# Mutating a nanobody against a periplasmic binding protein

The target is a periplasmic binding protein from Enterobacterales, or possibly one domain of it.

Target sequence: MSWEEWPLGISSGRYDAALVNIAVTEDRKKKYDFATYRTDSLAFSVRENSPIRQIHDARDLSGLKVVVGSGTNQERILLDWNAQNKRQHLPEATPVYLTDDAAVNLALLSGRVDVLFGPQAAASYKAALTGQTRVVGLGPKLAQVAVTTKKGNGLVYALQAALNSSIKNGTYQQVMTRWGEQKEAVTVSQVNPPGITY

Starting nanobody, numbered sequentially along the chain: QVQLQESGGGLVQAGGSLRLSCAASGTTFIIIWSGWYRQAPGKERELVASIHLTGSIYYADSVKGRFTISRDNAKNTVYLQMNSLKPEDTAVYYCAVLAWGSTSDSTSELYWGQGTQVTVSS

This is the structural model for those sequences.
Amino acid sequence: MSWEEWPLGISSGRYDAALVNIAVTEDRKKKYDFATYRTDSLAFSVRENSPIRQIHDARDLSGLKVVVGSGTNQERILLDWNAQNKRQHLPEATPVYLTDDAAVNLALLSGRVDVLFGPQAAASYKAALTGQTRVVGLGPKLAQVAVTTKKGNGLVYALQAALNSSIKNGTYQQVMTRWGEQKEAVTVSQVNPPGITY
Amino acid sequence: QVQLQESGGGLVQAGGSLRLSCAASGTTFIIIWSGWYRQAPGKERELVASIHLTGSIYYADSVKGRFTISRDNAKNTVYLQMNSLKPEDTAVYYCAVLAWGSTSDSTSELYWGQGTQVTVSS
């Protein structure tokens, strides 16, 4: 199931559940049920030899070329930060829409773009694996990532129970450690926790 | 604190050239970017050109091909070379600098120069 397919696939009943890294949002909770299985944060990455020391807030992105995915939470944050910078008479960051991982890496390492703004886990993994990039900051919002079901059919509680069972027996921790995601681990799966508002 | 000293403004005939300079001084700071804004009477201040510490450069469409921004990092100085000047380039030109302060946990701060008048006569 692709990212594009999950909303219709779940709502039409073609699929019972989706596990495509779906963040809990208040808008989505109107149509779907969620059982959380990890947190996620967004990260700013630069090439290792970049002069950029840190990115704390919108002003630190002023004038930079920033790779983001179209239709993502990070794009929405970037556009909001650009609006903040514009109100303060600062240059906006330029969004760069590259979808191919190899093209993104090449553009970042060559300096054709300045920053990659995307999932923290992927950024940290690539930094550790290659030593060619580093994380210089986190985005302003923490996401709860969840398995997603059609609202009201009760399946979400069975999925929550399965997740909590795996947490209790240690299997969940083994999986999270194996994938280097222990910093994103939860201690309990929650159904429909407070989500991101947009 | 960062202090900005602009120089190089003045009166020039259309078609002429001017070079603006902006020297940054003060306690320890790291410049994130430097830029030139201008404000003509009755108009809003507009960004004319900027240069980021990464080397990325921006120009407003109205000056592209005529103006060149550059910097000397050793002197903490940014320059605006203005060629083929037109009467519509008449404005007060302001240097602006975005910089991290002296501590690693400081947010960036925006600093402004006092402005220098550029007048282009027809």
């Amino acid at each position: 199931m692709s990212w594009e397919e999950w909303p219709l696939g779940i709502s039409s009943g073609r699929y019972d559940a989706a596990l495509v890294n779906i963040a809990v949002t208040e808008d989505r909770k109107k149509k779907y049920d969620f059982a959380t299985y990890r947190t996620d944060s967004l990260a700013f990455s630069v090439r290792e030899n970049s002069p950029i020391r840190q990115i704390h807030d919108a002003r630190d992105l002023s004038g930079l070329k920033v790779v983001v995915g179209s239709g993502t939470n990070q794009e929405r944050i970037l556009l909001d930060w650009n609006a903040q910078n514009k109100r303060q008479h600062l240059p906006e960051a330029t969004p760069v829409y590259l979808t191919d991982d190899a093209a993104v890496n090449l553009a970042l390492l060559s300096g054709r773009v300045d920053v990659l703004f995307g999932p923290q886990a992927a950024a940290s993994y690539k930094a550790a694996l290659t030593g060619q990039t580093r994380v210089v900051g986190l985005g302003p919002k923490l996401a709860q990532v969840a398995v997603t079901t059609k609202k009201g059919n009760g399946l979400v509680y069975a999925l929550q129970a399965a997740l909590n069972s795996s947490i209790k027996n240690g299997t969940y921790q083994q999986v999270m450690t194996r994938w280097g995601e222990q910093k994103e681990a939860v201690t309990v799966s929650q159904v429909n926790p407070p989500g991101i508002t947009y | 604190q960062v202090q900005l000293q602009e120089s190089g403004g003045g009166l020039v005939q259309a078609g002429g050239s001017l070079r603006l300079s902006c020297a940054a001084s003060g306690t320890t700071f790291i410049i994130i970017w430097s830029g030139w804004y201008r404000q003509a009477p009755g108009k809003e201040r507009e960004l004319v050109a900027s240069i980021h510490l990464t080397g990325s450069i921006y120009y407003a469409d109205s000056v592209k091909g005529r103006f060149t921004i550059s910097r000397d990092n050793a002197k903490n100085t940014v320059y605006l070379q203005m060629n083929s000047l037109k009467p519509e380039d008449t404005a007060v030109y302001y240097c602006a600098v975005l910089a991290w302060g002296s501590t690693s946990d400081s947010t960036s701060e925006l600093y402004w120069g006092q402005g220098t008048q550029v007048t282009v006569s027809s």

Every structure and outcome here reflects how a prediction model sees the interface, and none is a laboratory measurement.

## L53Y

L53, in the nanobody's CDR2, rests against the target's P51. With tyrosine in its place, the variant is expected to be a weaker binder than the starting design. It has no reliable predicted pose, though a plausible explanation is that the aromatic ring is too bulky beside the proline. The starting design remains the template, the best design so far and the base for the next mutation.

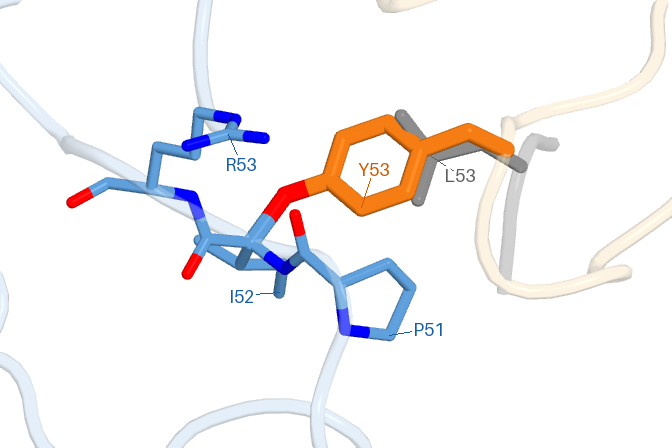
L53Y near target P51, I52 and R53, with the old side chain in gray, the new one in orange and target residues in blue. These views use one predicted model apiece and draw its polar contacts as dashes; some don't hold up in repeat predictions, and the text doesn't count them.

## T54N

Next door in CDR2, T54 touches target I52 and D114 and hydrogen bonds to the latter. Changing it to asparagine gives a weaker predicted binder, so threonine stays. The new contacts are uncertain. Asparagine can also form hydrogen bonds, but it may lack the shape to pack and bond here at once.

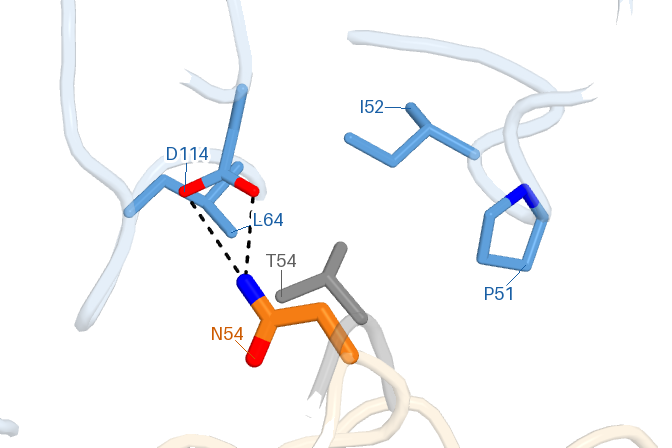
T54N with target P51, I52, L64 and D114.

## E109Q

This mutation removes the charge from E109, a CDR3 residue that only grazes target R59. Expected binding is about the same, and the template is unchanged. Glutamine makes equally little contact, which suggests that the charge contributes little.

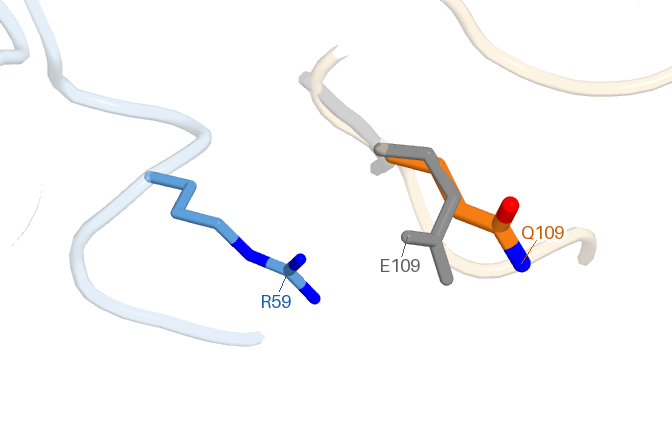
E109Q beside target R59.

## L53E

Here glutamate replaces the CDR2 leucine that leans on target P51. A weaker binder is expected, and the mutation is dropped. The variant cannot be placed on the target with confidence. Proline offers a carboxylate no partner, so the cost of stripping water from the charge probably goes unpaid.

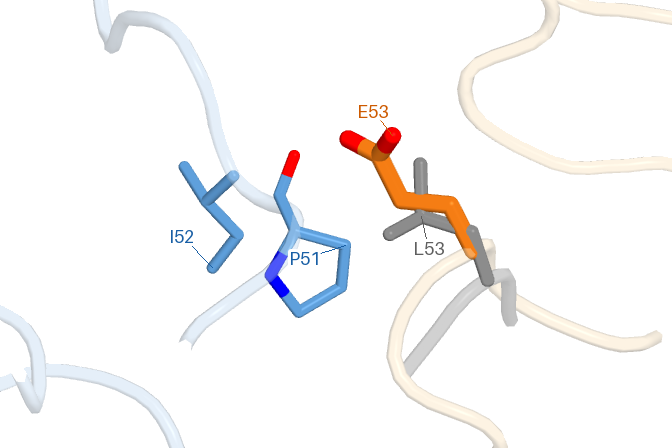
L53E with target P51 and I52.

## L98K

L98 in CDR3 lies against target R59. Swapping it for lysine is expected to make the nanobody a weaker binder, so leucine is retained. No dependable pose emerges, but a likely problem is that a nonpolar contact has become a positive charge next to an arginine.

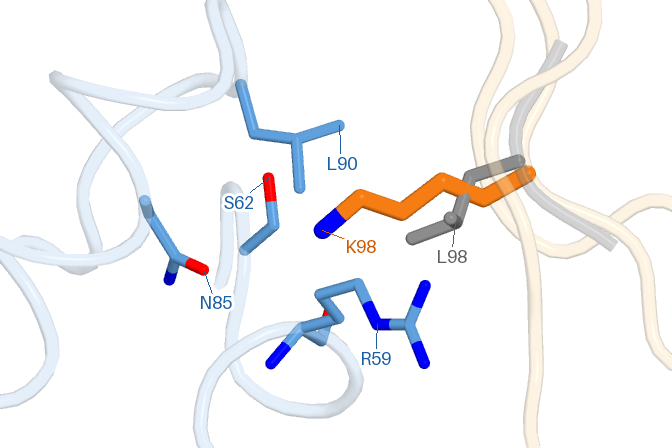
L98K laid onto the earlier design's pose, with target R59, S62, N85 and L90.

## S106D

Aspartate replaces S106, a CDR3 residue that brushes target Q54 and H56. The variant is expected to be neither a stronger nor a weaker binder, and it is not adopted. D106 has only a glancing contact with target Q54, so the added charge appears to find no partner.

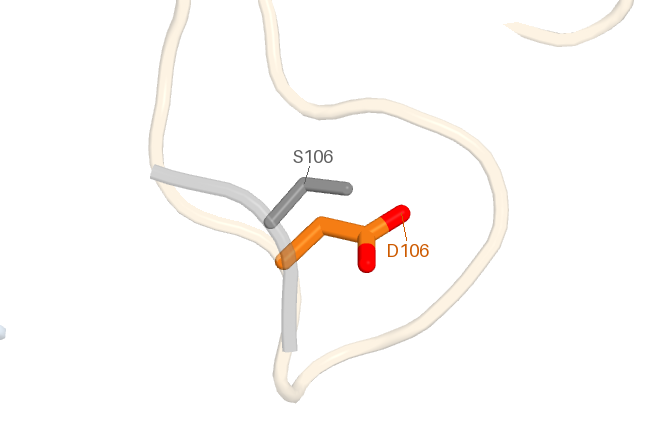
S106D, with no target residue close enough to be drawn.

## S56R

S56 in CDR2 sits just within reach of target G63, K65 and D114. Arginine here is expected to give a stronger binder, and this variant becomes the template.

R56 forms a salt bridge with target D114 and hydrogen bonds to the backbone of target G111 and R112. It also packs against target K65, bringing like charges close, while the nanobody's T54 loses its packing on D114. The long side chain seems to reach enough polar partners to outweigh those costs.

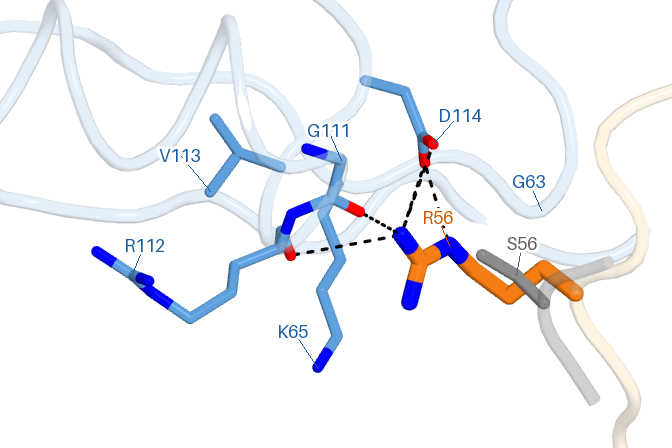
S56R with target G63, K65, G111, R112, V113 and D114.

## L53I

The CDR2 leucine against target P51 now becomes its isomer, isoleucine. The prediction is a stronger binder, so L53I joins S56R in the template. I53 touches the same proline, and the contacts alone do not explain the gain. Branching closer to the backbone may simply fit this spot better.

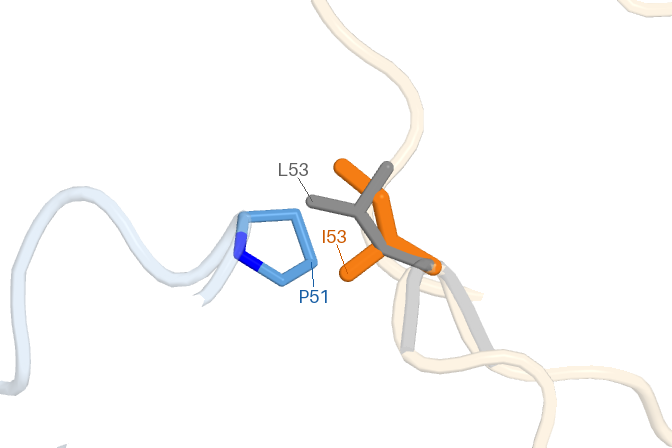
L53I beside target P51.

## L98N

Asparagine, similar in outline to leucine but polar, replaces the CDR3 residue that packs against target R59. This variant is expected to be a weaker binder and is set aside.

N98 only skims target R59 and D60. Elsewhere, the nanobody's W112 loses contact with target H89, while its T54 gains contact with target P51. Together with the lysine result, this suggests that position 98 needs a nonpolar surface to lay against the arginine.

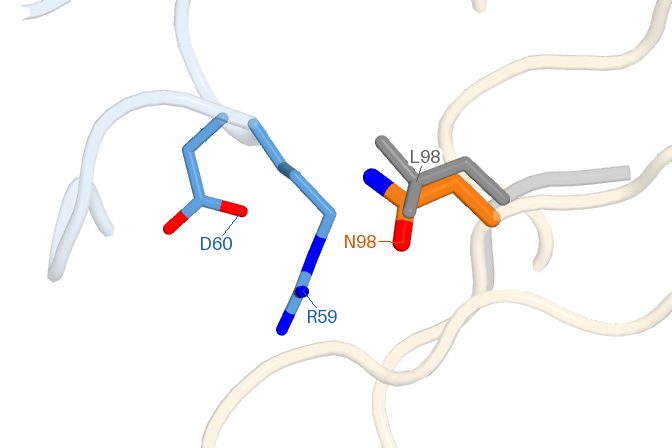
L98N with target R59 and D60.

## R56H

The template's R56 packs against target K65 and D114, forms a salt bridge with D114, and bonds to the backbone of G111 and R112. With histidine at this CDR2 position, the expectation is a weaker binder, so arginine stays.

H56 still touches D114 and hydrogen bonds to it, but the salt bridge and backbone bonds are gone. Histidine is probably too short, and too seldom charged, to do the same job.

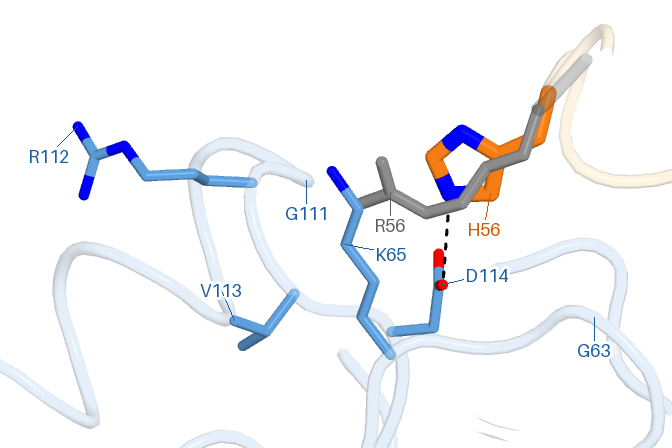
R56H with target K65, G111, R112 and D114.

## S108L

S108 in CDR3 hydrogen bonds to target D60 and, through its backbone, to target R59. The leucine variant is expected to be a far weaker binder and is discarded. Its placement on the target is uncertain. Leucine has no hydroxyl to offer D60, and its bulk may also push the loop away.

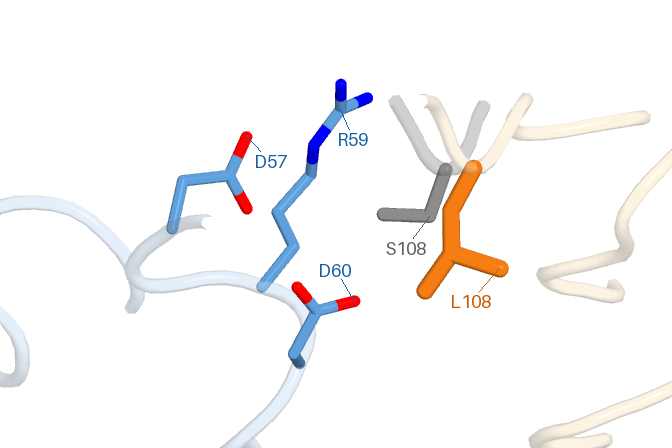
S108L with target D57, R59 and D60.

## I53F

Phenylalanine takes the place of I53, the CDR2 residue resting on target P51. The result is a much weaker predicted binder, and the template keeps isoleucine. As with tyrosine, no trustworthy pose is found. Since phenylalanine is thoroughly hydrophobic, the likely trouble is the size and shape of the ring.

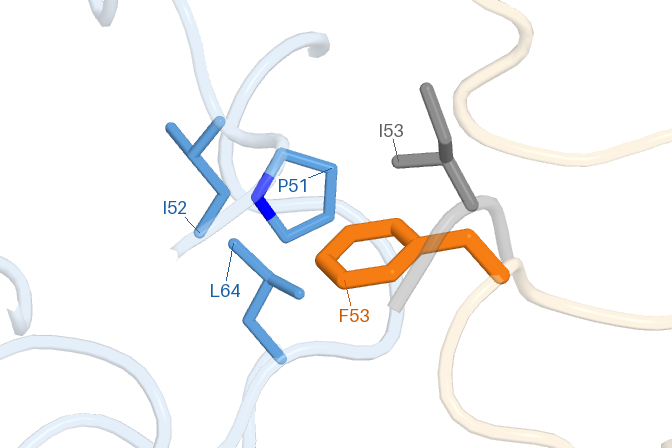
I53F with target P51, I52 and L64.

## S108D

This time aspartate replaces the CDR3 serine that bonds to target R59 and D60. A far weaker binder is expected, so the mutation is not kept.

D108 retains the backbone bond to R59, packs against it and even adds a salt bridge. However, it loses the bond to D60 and puts a negative charge near target D57 and D60. The nanobody's W112 also leaves target H89, while its T54 picks up target P51. Repulsion and the missing hydroxyl probably cost more than the salt bridge returns.

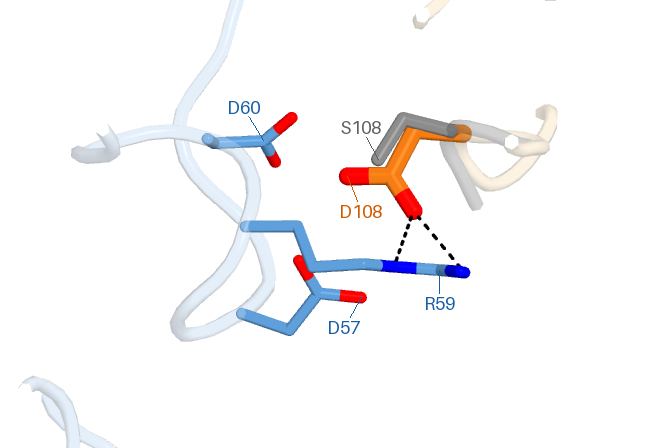
S108D with target D57, R59 and D60.

## S104T

S104 in CDR3 uses its backbone to hydrogen bond to target Q54, and threonine adds a methyl group to its side chain. The variant is expected to bind about as well as the template, which stays as it is. T104 loses that bond and only lightly touches target R53 and Q54, so the bond seems dispensable on its own.

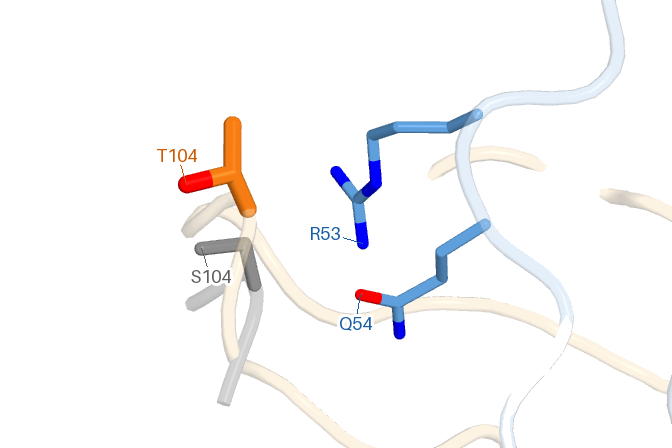
S104T beside target R53 and Q54.

## S108D+E109D

Two CDR3 neighbors become aspartate together: S108, which bonds to target R59 and D60, and E109, which scarcely reaches R59. The pair is expected to make a much weaker binder, and neither mutation is carried forward.

D108 again sits near the negative charges of target D57 and D60, now without a salt bridge or backbone bond to R59. D109 remains peripheral, and the nanobody's W112 loses contact with target H89. Because S108D alone causes a large predicted loss, it is the likely cause here too.

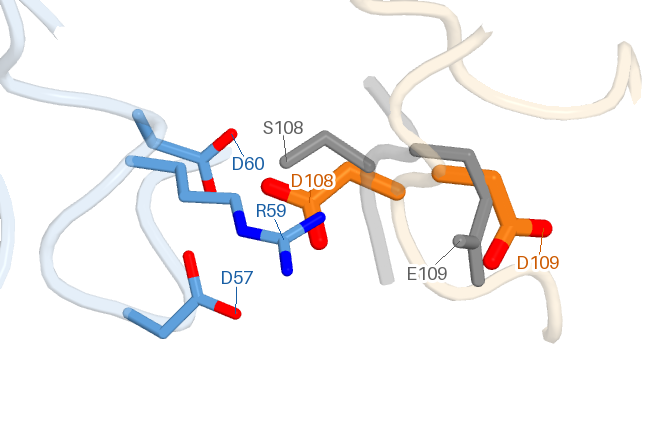
S108D+E109D with target D57, R59 and D60.

## W33L

In the current template, W33 of CDR1 lies across target L90 and P91. Trimming it to leucine is expected to produce a stronger binder, and W33L enters the template.

L33 keeps the contact with P91 but not L90, and the nanobody's T54 gains packing against target P51. The local contacts offer no clear explanation. A smaller hydrophobic side chain may let the neighboring loops settle more comfortably onto the target.

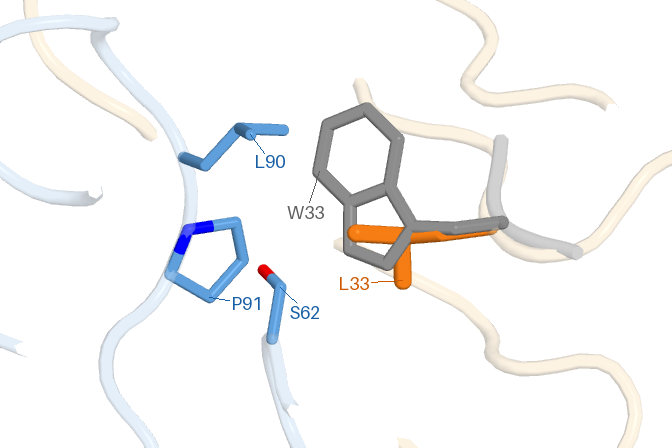
W33L with target S62, L90 and P91.

## R56S

This mutation restores the starting serine in CDR2, replacing the arginine that contacts target K65, G111, R112 and D114. The reverted nanobody is expected to be a weaker binder, so R56 remains.

S56 touches K65 and hydrogen bonds to D114, without the salt bridge or backbone bonds. Elsewhere, the nanobody's L33 and H52 gain contacts with target S62 and G63 respectively, its T54 bonds to D114, and its W100 loses target I52. The added contacts apparently cannot make up for arginine's reach and charge.

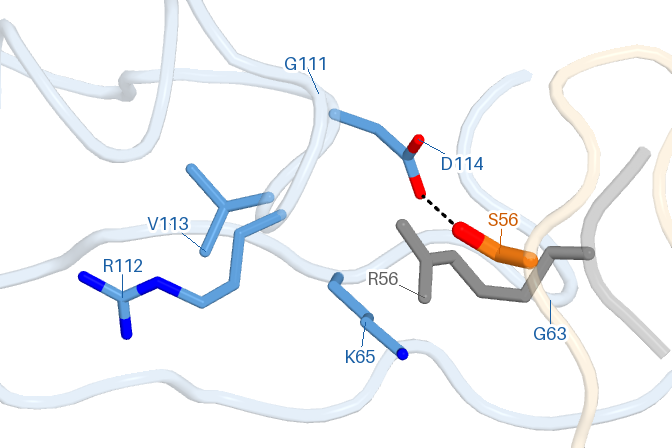
R56S with target G63, K65, G111, R112 and D114.

## H52N+T107R

H52 in CDR2, which packs against target L64, becomes asparagine. At the same time T107 in CDR3, which grazes target H56 and R59, becomes arginine. This variant is expected to be a stronger binder, and both mutations are kept.

N52 hydrogen bonds to the backbone of target S62 and G63, and R107 forms a salt bridge with target D57. The nanobody's T54 gains packing and a hydrogen bond with target D114, and its W100 gains contact with target Q54. Its L110 and W112 lose their contacts with target L90 and H89. Either new side chain could explain the gain, but neither is tested alone.

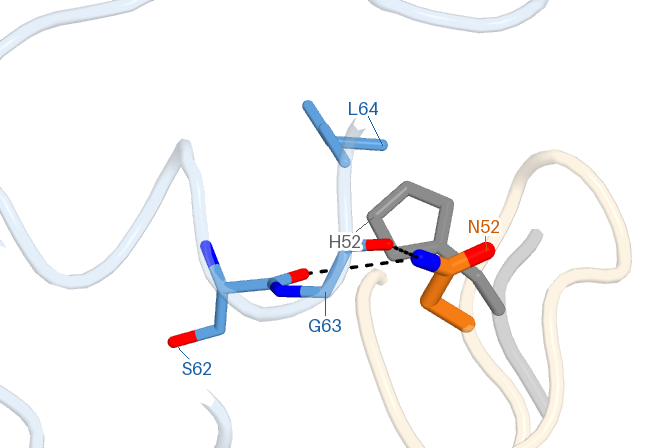
H52N with target S62, G63 and L64.

## W33L+H52N+L53I+S56R+T107R

The best design overall carries these five mutations. It is expected to be a far stronger binder than the starting nanobody, and its interface is predicted with confidence.

Final sequence: QVQLQESGGGLVQAGGSLRLSCAASGTTFIIILSGWYRQAPGKERELVASINITGRIYYADSVKGRFTISRDNAKNTVYLQMNSLKPEDTAVYYCAVLAWGSTSDSRSELYWGQGTQVTVSS

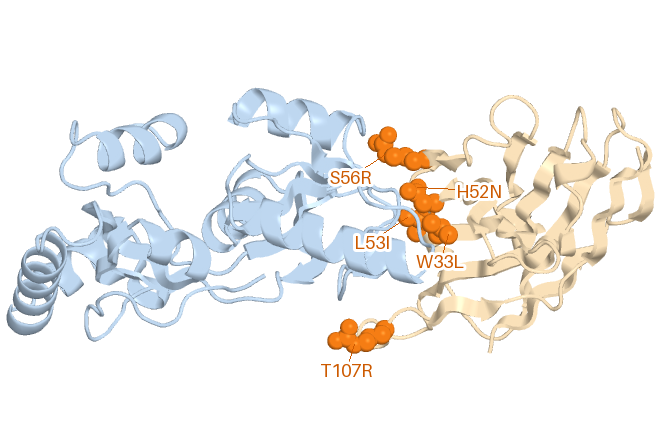
The whole final complex, with the target in pale blue, the nanobody in pale orange and side chains that differ from the start as orange spheres.

## What this target wants from a binder

In CDR2, the predictions favor a compact hydrophobic residue surrounded by well-placed polar ones. Against target P51, isoleucine at position 53 does better than leucine, while aromatic rings and glutamate fare poorly. Threonine at 54 and arginine at 56 both engage target D114, and the arginine also reaches the backbone of target G111 and R112, which serine and histidine do not.

In CDR3, they favor nonpolar leucine at 98 against target R59 and a small hydrogen bond donor, serine, at 108 beside target D60. Arginine at 107, facing target D57, is favored jointly with asparagine at 52 in CDR2. The mutations tried at nanobody positions 104, 106 and 109 make little apparent difference.

Against target P91, leucine at position 33 is preferred to tryptophan. The nanobody's Y37, L47 and W100 also contribute to the modelled interface, though no variant tests them.

The predictions argue against aromatic bulk at 53, asparagine at 54, shorter side chains at 56, polar or positive residues at 98, and bulk or negative charge at 108. Position 108 carries a wider lesson: a new charge has to suit all its neighbors, and a salt bridge to target R59 appears to be a poor trade when it puts an acid next to D57 and D60.